Biochemist: The target is a phage tail terminator-like protein from Pyramidobacter: MAIDYREELNALCQAFHARWGDETPVAWENVSYSPQSGVPWVRFSVRPAKSSQVTIGNPGNNVFRYPGIVDVQVFTPKHGGMTEAARLADKAIGIFHDLILDGFVFSEGYLTVPASSDDAWHQVNVTVEYRRSTVK

The starting minibinder is: MLSKEEALEILKKYASEEHLESAMESLREFLFILGFSEEEIEEKLKEAGQYAVDNREKYGDQPTHGIMAFGNKVAAELQ

Predicted structure:
Amino acid sequence: MAIDYREELNALCQAFHARWGDETPVAWENVSYSPQSGVPWVRFSVRPAKSSQVTIGNPGNNVFRYPGIVDVQVFTPKHGGMTEAARLADKAIGIFHDLILDGFVFSEGYLTVPASSDDAWHQVNVTVEYRRSTVK
Amino acid sequence: MLSKEEALEILKKYASEEHLESAMESLREFLFILGFSEEEIEEKLKEAGQYAVDNREKYGDQPTHGIMAFGNKVAAELQ
Repeated sequence: MAIDYREELNALCQAFHARWGDETPVAWENVSYSPQSGVPWVRFSVRPAKSSQVTIGNPGNNVFRYPGIVDVQVFTPKHGGMTEAARLADKAIGIFHDLILDGFVFSEGYLTVPASSDDAWHQVNVTVEYRRSTVK
Repeated sequence: MLSKEEALEILKKYASEEHLESAMESLREFLFILGFSEEEIEEKLKEAGQYAVDNREKYGDQPTHGIMAFGNKVAAELQ
């Protein structure tokens, strides 16, 4: 059975957007989004990784693991301090920490700060590794 | 109910046309990922414009936030 990337993307996207609510605008990966000055915003990305078969058996009894990464890039206005960026990053981590999504396992989220940033925006990245298991 | 164009004309007082179009294009892509048809997407973009007009003050006169927040509402309703 082939993996359905659209279904995987849909499930992750829907889960995040539903729980993010009114916090900020959420931009999708690879879409040109022009944020309004002074308004915090995030970019949500899903990066599926190379799959692997983790068991060997008869057809229909094999477990396949489909690992990947969720990135939440948090953008806050420069010179506004770290409090808002930290709060939004904590919310993003908390969303996946609490998330129960059938067939998915999420790792503890972690935060990184890019070495360089945009002239207008302070950026903090939240990374959550996941894997999706199927039987085929 | 306002057309999408009528809503955007009102919202241009608070955000540039470029920003509003960018927000609508982002919402379109998101609705496509959620599995909506082209016809459904066009109706929801109209609703997003109306939502941003109706909730302008809630989003601090930042209607692109309102447009994008409408998409999060749609996602929550599918849960």

Structural biologist: Every structure and outcome here is a computed prediction, and none has been measured.

Biochemist: The binder's G35 sits in a loop, grazing the target's R6 and N10. What does G35M do?

Structural biologist: It is predicted to be helpful, and this variant becomes the reference. Methionine lies against target R6, E7 and N10, probably covering surface that glycine leaves bare. Binder I33 gains target L9 but loses its backbone hydrogen bond to N10.

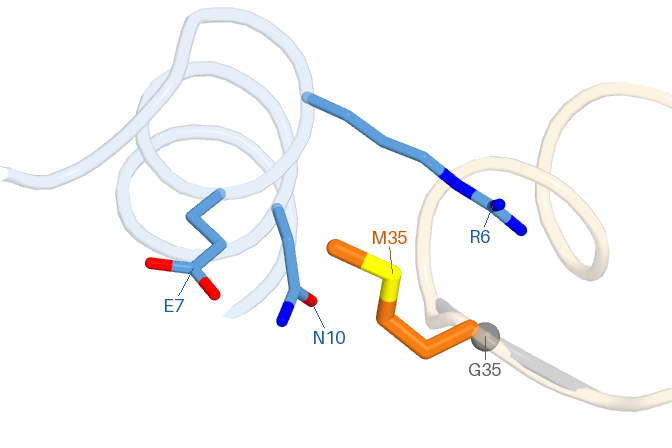
G35M beside target R6, E7 and N10, with the old side chain gray, the new one orange and target residues blue. Only one of the repeated predictions is pictured each time, with dashes for its possible hydrogen bonds; the description keeps to bonds found in a majority of the models.

Biochemist: Next come A15S and I33Y. Binder A15 skims target Q36, while I33, in helix 2, rests on target L9 and C13.

Structural biologist: The pair is predicted to be harmful. No reliable binding pose emerges, so I can only suggest that tyrosine is too bulky for that hydrophobic patch.

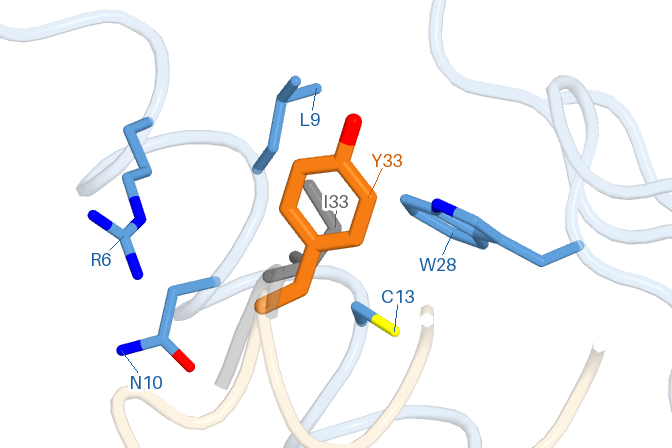
I33Y with target R6, L9, N10, C13 and W28.

Biochemist: What about Y14F, F30L and A75R? Binder Y14 brushes target Q36, F30 meets target C13 and H17, and A75, in helix 4, nestles against target Q14, H17 and A18.

Structural biologist: The modelled interaction gets much weaker, and the binder's placement becomes uncertain. Arginine may not fit alanine's space, but the substitutions can't be separated.

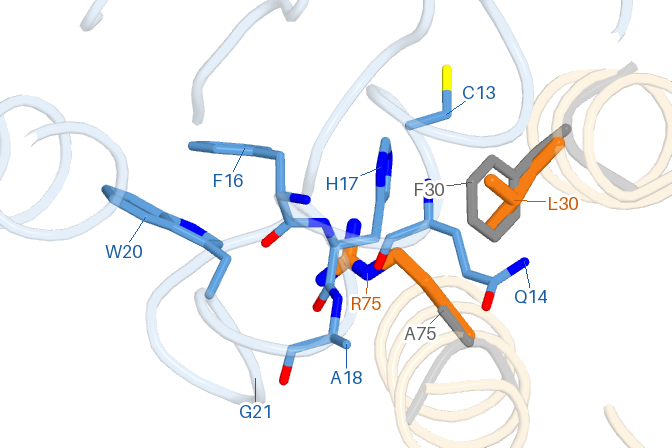
A75R and F30L, overlaid on the earlier pose, with target C13, Q14, H17 and A18.

Biochemist: F30Y alters that same ring on target C13 and H17. It comes with Q62N, at a loop residue touching target Q36 and V39.

Structural biologist: Together they are predicted to be strongly deleterious. Without a dependable pose, neither the added hydroxyl nor the shorter amide can be singled out.

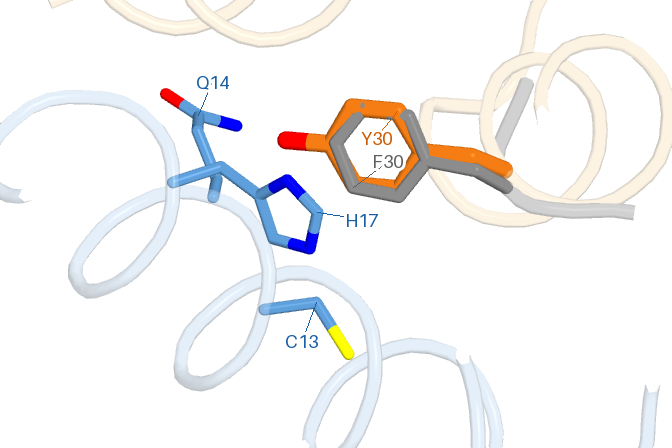
F30Y with target C13, Q14 and H17.

Biochemist: And F30L, I33W and A75G? The old residues contact the target helix carrying L9, C13, Q14, H17 and A18.

Structural biologist: They are predicted to destabilize the complex greatly, leaving no trustworthy arrangement. Shrinking two side chains while enlarging another plausibly spoils the fit along that helix.

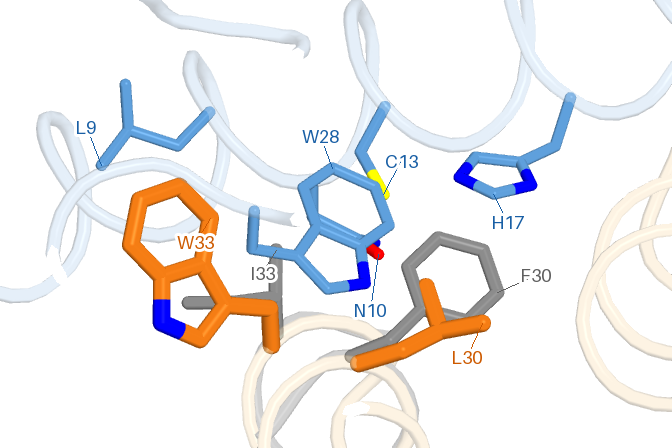
I33W and F30L with target L9, N10, C13, H17 and W28.

Biochemist: Now E29F, Y59F and N72D. Binder E29 touches target V31, and Y59 hydrogen-bonds to target D22. N72 lies against target H17 and bonds to the backbone of G21.

Structural biologist: Predicted binding diminishes sharply, with no clear pose. Phenylalanine lacks tyrosine's hydroxyl and aspartate lacks asparagine's donor group, so lost hydrogen bonds are a reasonable guess.

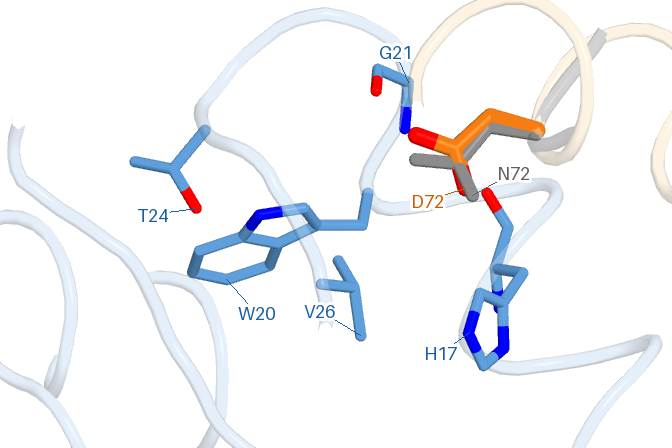
N72D, overlaid on the earlier pose, with target H17, W20, G21, T24 and V26.

Biochemist: How do S26N, E38D and M68S fare? Binder S26 only grazes target V26, A27, W28 and V31, E38 has no lasting contact, and M68 rests on target P25 and Y33.

Structural biologist: The set is predicted to stabilize the complex and becomes the reference. N26 hydrogen-bonds to the backbone of target V26 and W28 and touches A27 and Y33. S68 keeps P25 and also bonds to the V26 backbone, while D38 stays off the interface. Satisfying an exposed strand edge probably helps, though no substitution earns the credit alone.

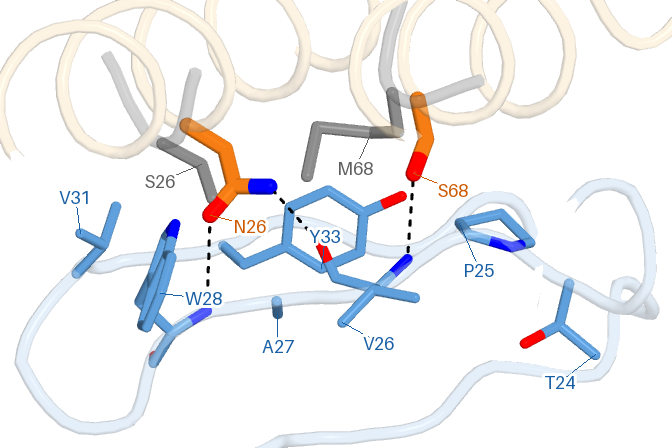
S26N and M68S with target P25, V26, A27, W28 and Y33.

Biochemist: Then E29Q and G66A. Binder E29 leans on target V31, and G66 makes no steady contact.

Structural biologist: This is predicted to be beneficial, so both are carried forward. Q29 still touches V31 and A66 gains nothing, so the contacts don't explain it. Alanine may steady helix 4.

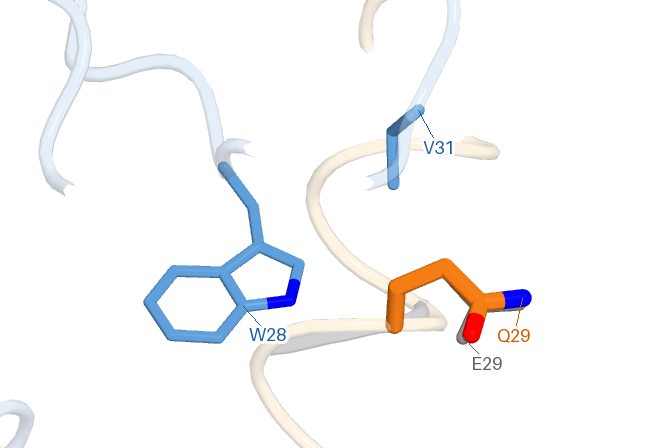
E29Q with target W28 and V31.

Biochemist: What of S22D with F30Y? Binder S22, in helix 2, hydrogen-bonds to the backbone of target S34, and F30 lies on target C13 and H17.

Structural biologist: The modelled interaction gets weaker. Y30 keeps those partners. The binder's new aspartate touches target S32 and Y33 and bonds to S34, but no longer to its backbone, which may be the cost.

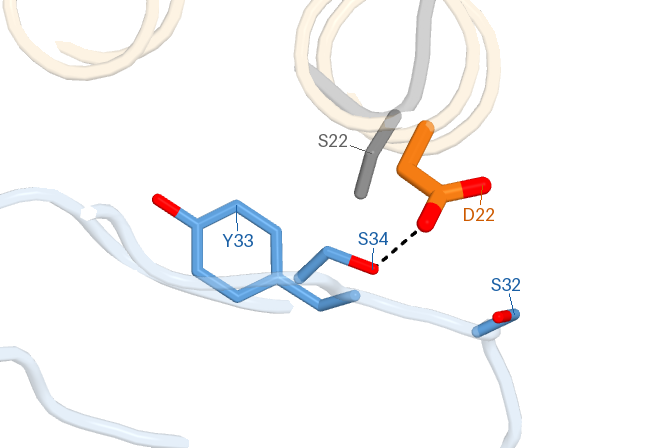
S22D with target S32, Y33 and S34.

Biochemist: Consider N26L, M35R and Q62R. Binder N26 bonds to the target's strand backbone, M35 covers target R6, E7 and N10, and Q62 touches target V39.

Structural biologist: They are predicted to be very harmful. L26 touches target A27, W28 and Y33, but its side chain cannot hydrogen-bond. R35 hardly reaches E7 and N10, while R62 keeps V39. Binder I33 also leaves target L9 and C13, so several losses probably add up.

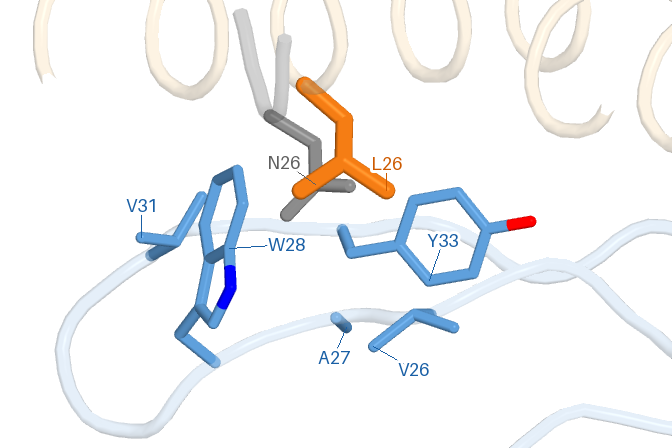
N26L with target V26, A27, W28, V31 and Y33.

Biochemist: And F30L, M35E and S68Q? Binder F30 and M35 sit against the target helix from R6 to H17, and S68 touches target P25 and bonds to V26.

Structural biologist: That combination is predicted to diminish binding. L30 keeps H17 but loses C13, E35 trades its packing for a hydrogen bond to N10, and Q68 touches P25 and Y33 without the V26 bond. Any of these could contribute.

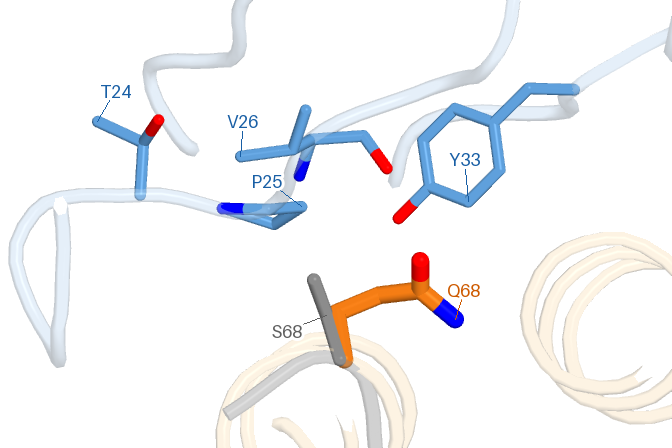
S68Q with target T24, P25, V26 and Y33.

Biochemist: Next are E18N and S22R. Binder E18 skims target S34, whose backbone bonds to binder S22.

Structural biologist: These are predicted to be deleterious. N18 remains marginal, and R22 lies against target S32 and S34 without the backbone bond. As with aspartate, that suggests serine suits this spot.

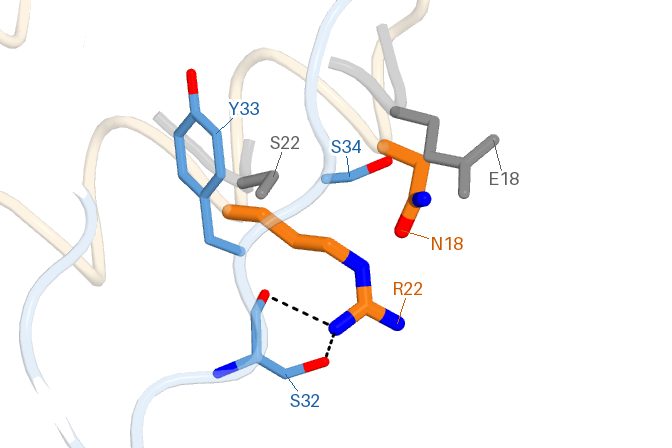
S22R and E18N with target S32, Y33 and S34.

Biochemist: How about H19I and L78M? Binder H19, in helix 2, touches target S34 and Q36, and L78, in helix 4, touches target Q14.

Structural biologist: They are predicted to boost binding, giving a new reference. I19 keeps only Q36 and M78 keeps Q14. No new partner accounts for the gain.

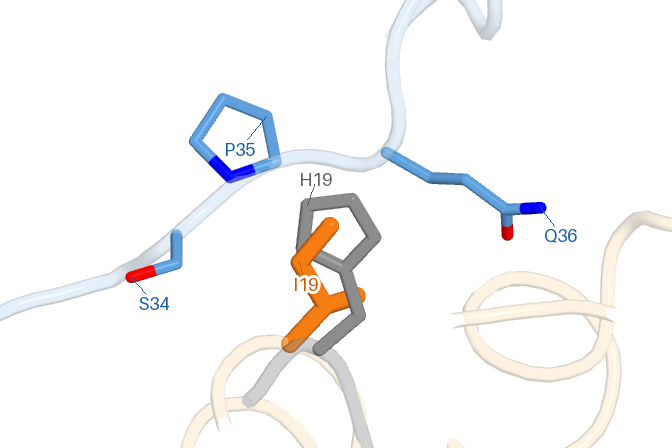
H19I with target S34, P35 and Q36.

Biochemist: What does A75G do alone, removing the methyl that meets target Q14, H17 and A18?

Structural biologist: It is predicted to destabilize the complex severely. Glycine makes a backbone hydrogen bond to Q14, but the packing disappears, and binder M78 loses Q14. The methyl probably both fills a snug space and supports the helix.

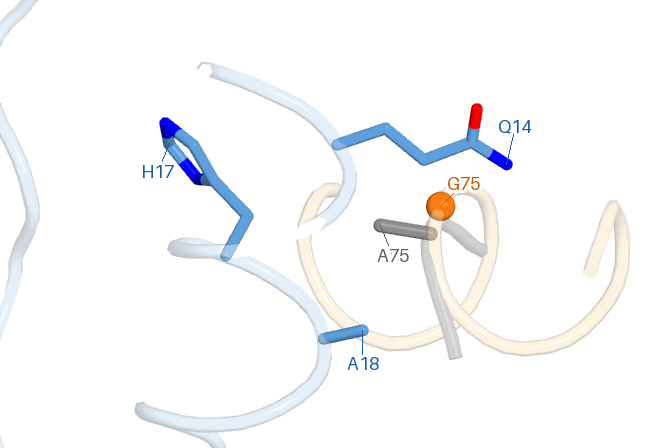
A75G with target Q14, H17 and A18.

Biochemist: And Q62D, at the binder loop residue touching target V39?

Structural biologist: The modelled interaction gets far weaker. D62 touches target Q36 and V39, but binder D61 and T64 lose their hydrogen bonds to Q36. The shorter, charged side chain seems to unsettle its neighbours.

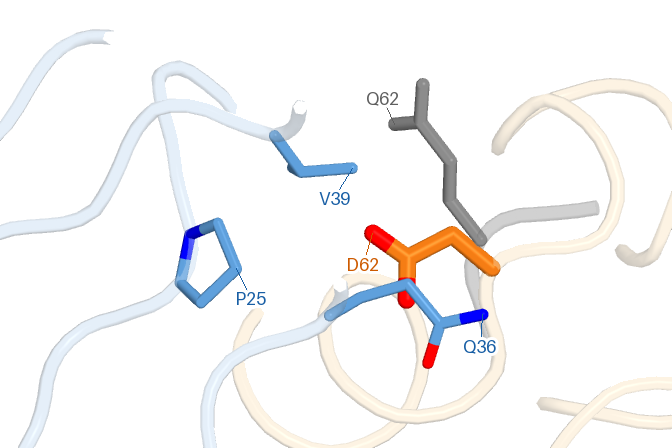
Q62D with target P25, Q36 and V39.

Biochemist: What happens with A76G, where the binder's alanine rests on target A18?

Structural biologist: It is predicted to be harmful, though less so than A75G. Glycine scarcely reaches A18, and binder M78 again loses target Q14. Poorer packing and a looser helix are likely reasons.

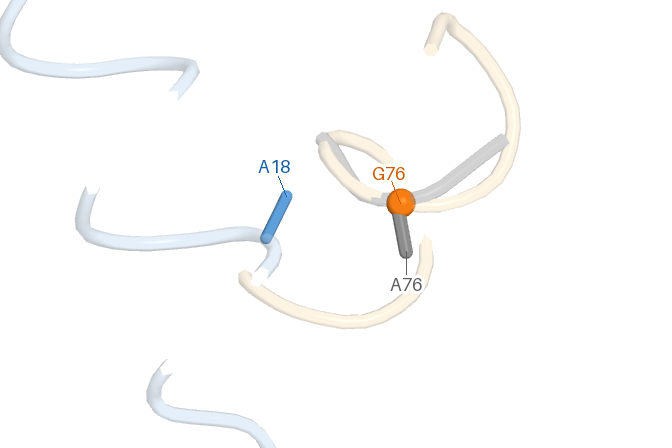
A76G with target A18.

Biochemist: Now F30Y, Q62N and P63E. Binder F30 contacts target C13 and H17, Q62 contacts target V39, and P63 brushes target Q36.

Structural biologist: The prediction is strongly deleterious. Y30 bonds to H17 and touches W28 but leaves C13. N62 touches Q36 and V39, and E63 bonds to Q36. However, binder K58 loses its salt bridge to target D22, and D61 its bond to Q36. The new bonds apparently don't compensate.

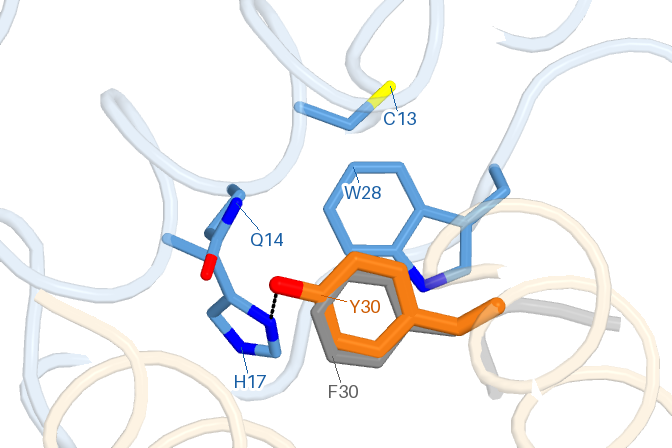
F30Y with target C13, Q14, H17 and W28.

Biochemist: And S68E? The binder's serine touches target P25 and bonds to the V26 backbone.

Structural biologist: Predicted binding diminishes greatly, and no credible pose remains. Glutamate probably forces a charge against the backbone where the small hydroxyl fits.

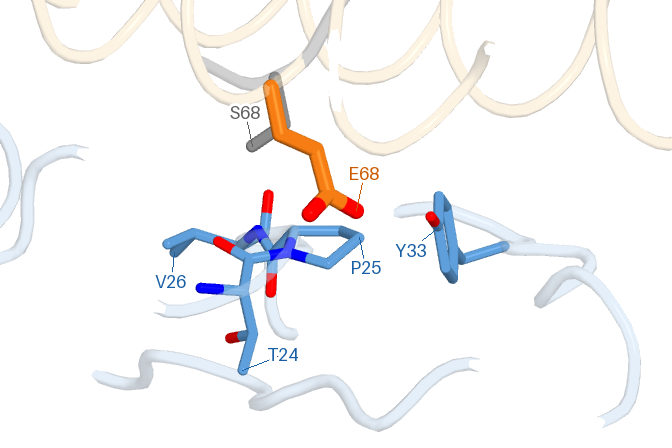
S68E, overlaid on the earlier pose, with target T24, P25, V26 and Y33.

Biochemist: Which design comes out best?

Structural biologist: The reference carrying H19I, S26N, E29Q, G35M, E38D, G66A, M68S and L78M. It has a confidently modelled interface and is predicted to bind far better than the start: MLSKEEALEILKKYASEEILESAMENLRQFLFILMFSDEEIEEKLKEAGQYAVDNREKYGDQPTHAISAFGNKVAAEMQ

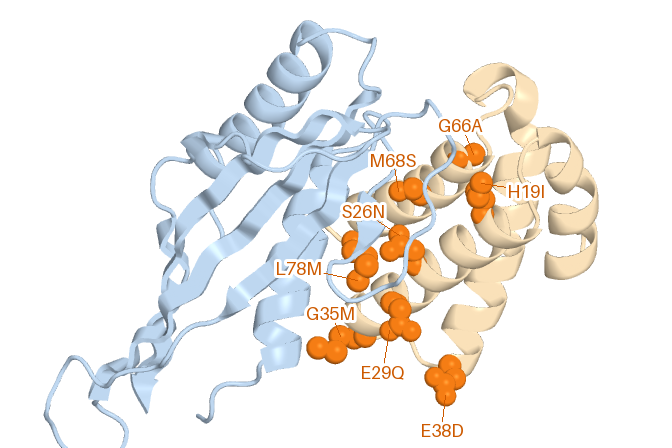
The final complex, with the target pale blue, the binder pale orange and the changed side chains as orange spheres.

Biochemist: So what does this target want from a binder?

Structural biologist: Along the target helix from R6 to A18, the predictions favor hydrophobic binder residues of the right size: F30, I33, M35, and alanines at 75 and 76. Against the target's backbone they favor small, neutral hydrogen-bonding residues: S22, N26, S68 and N72. They also favor keeping binder K58 and Y59 on target D22, and Q62 in the loop that holds target Q36.

They argue against glycine at binder positions 35, 75 and 76, and against acidic residues at 62 and 68. Larger aromatics at 33, replacements for F30 or N72, and charges at 22 or 35 also look unfavorable, though these appear only alongside other substitutions.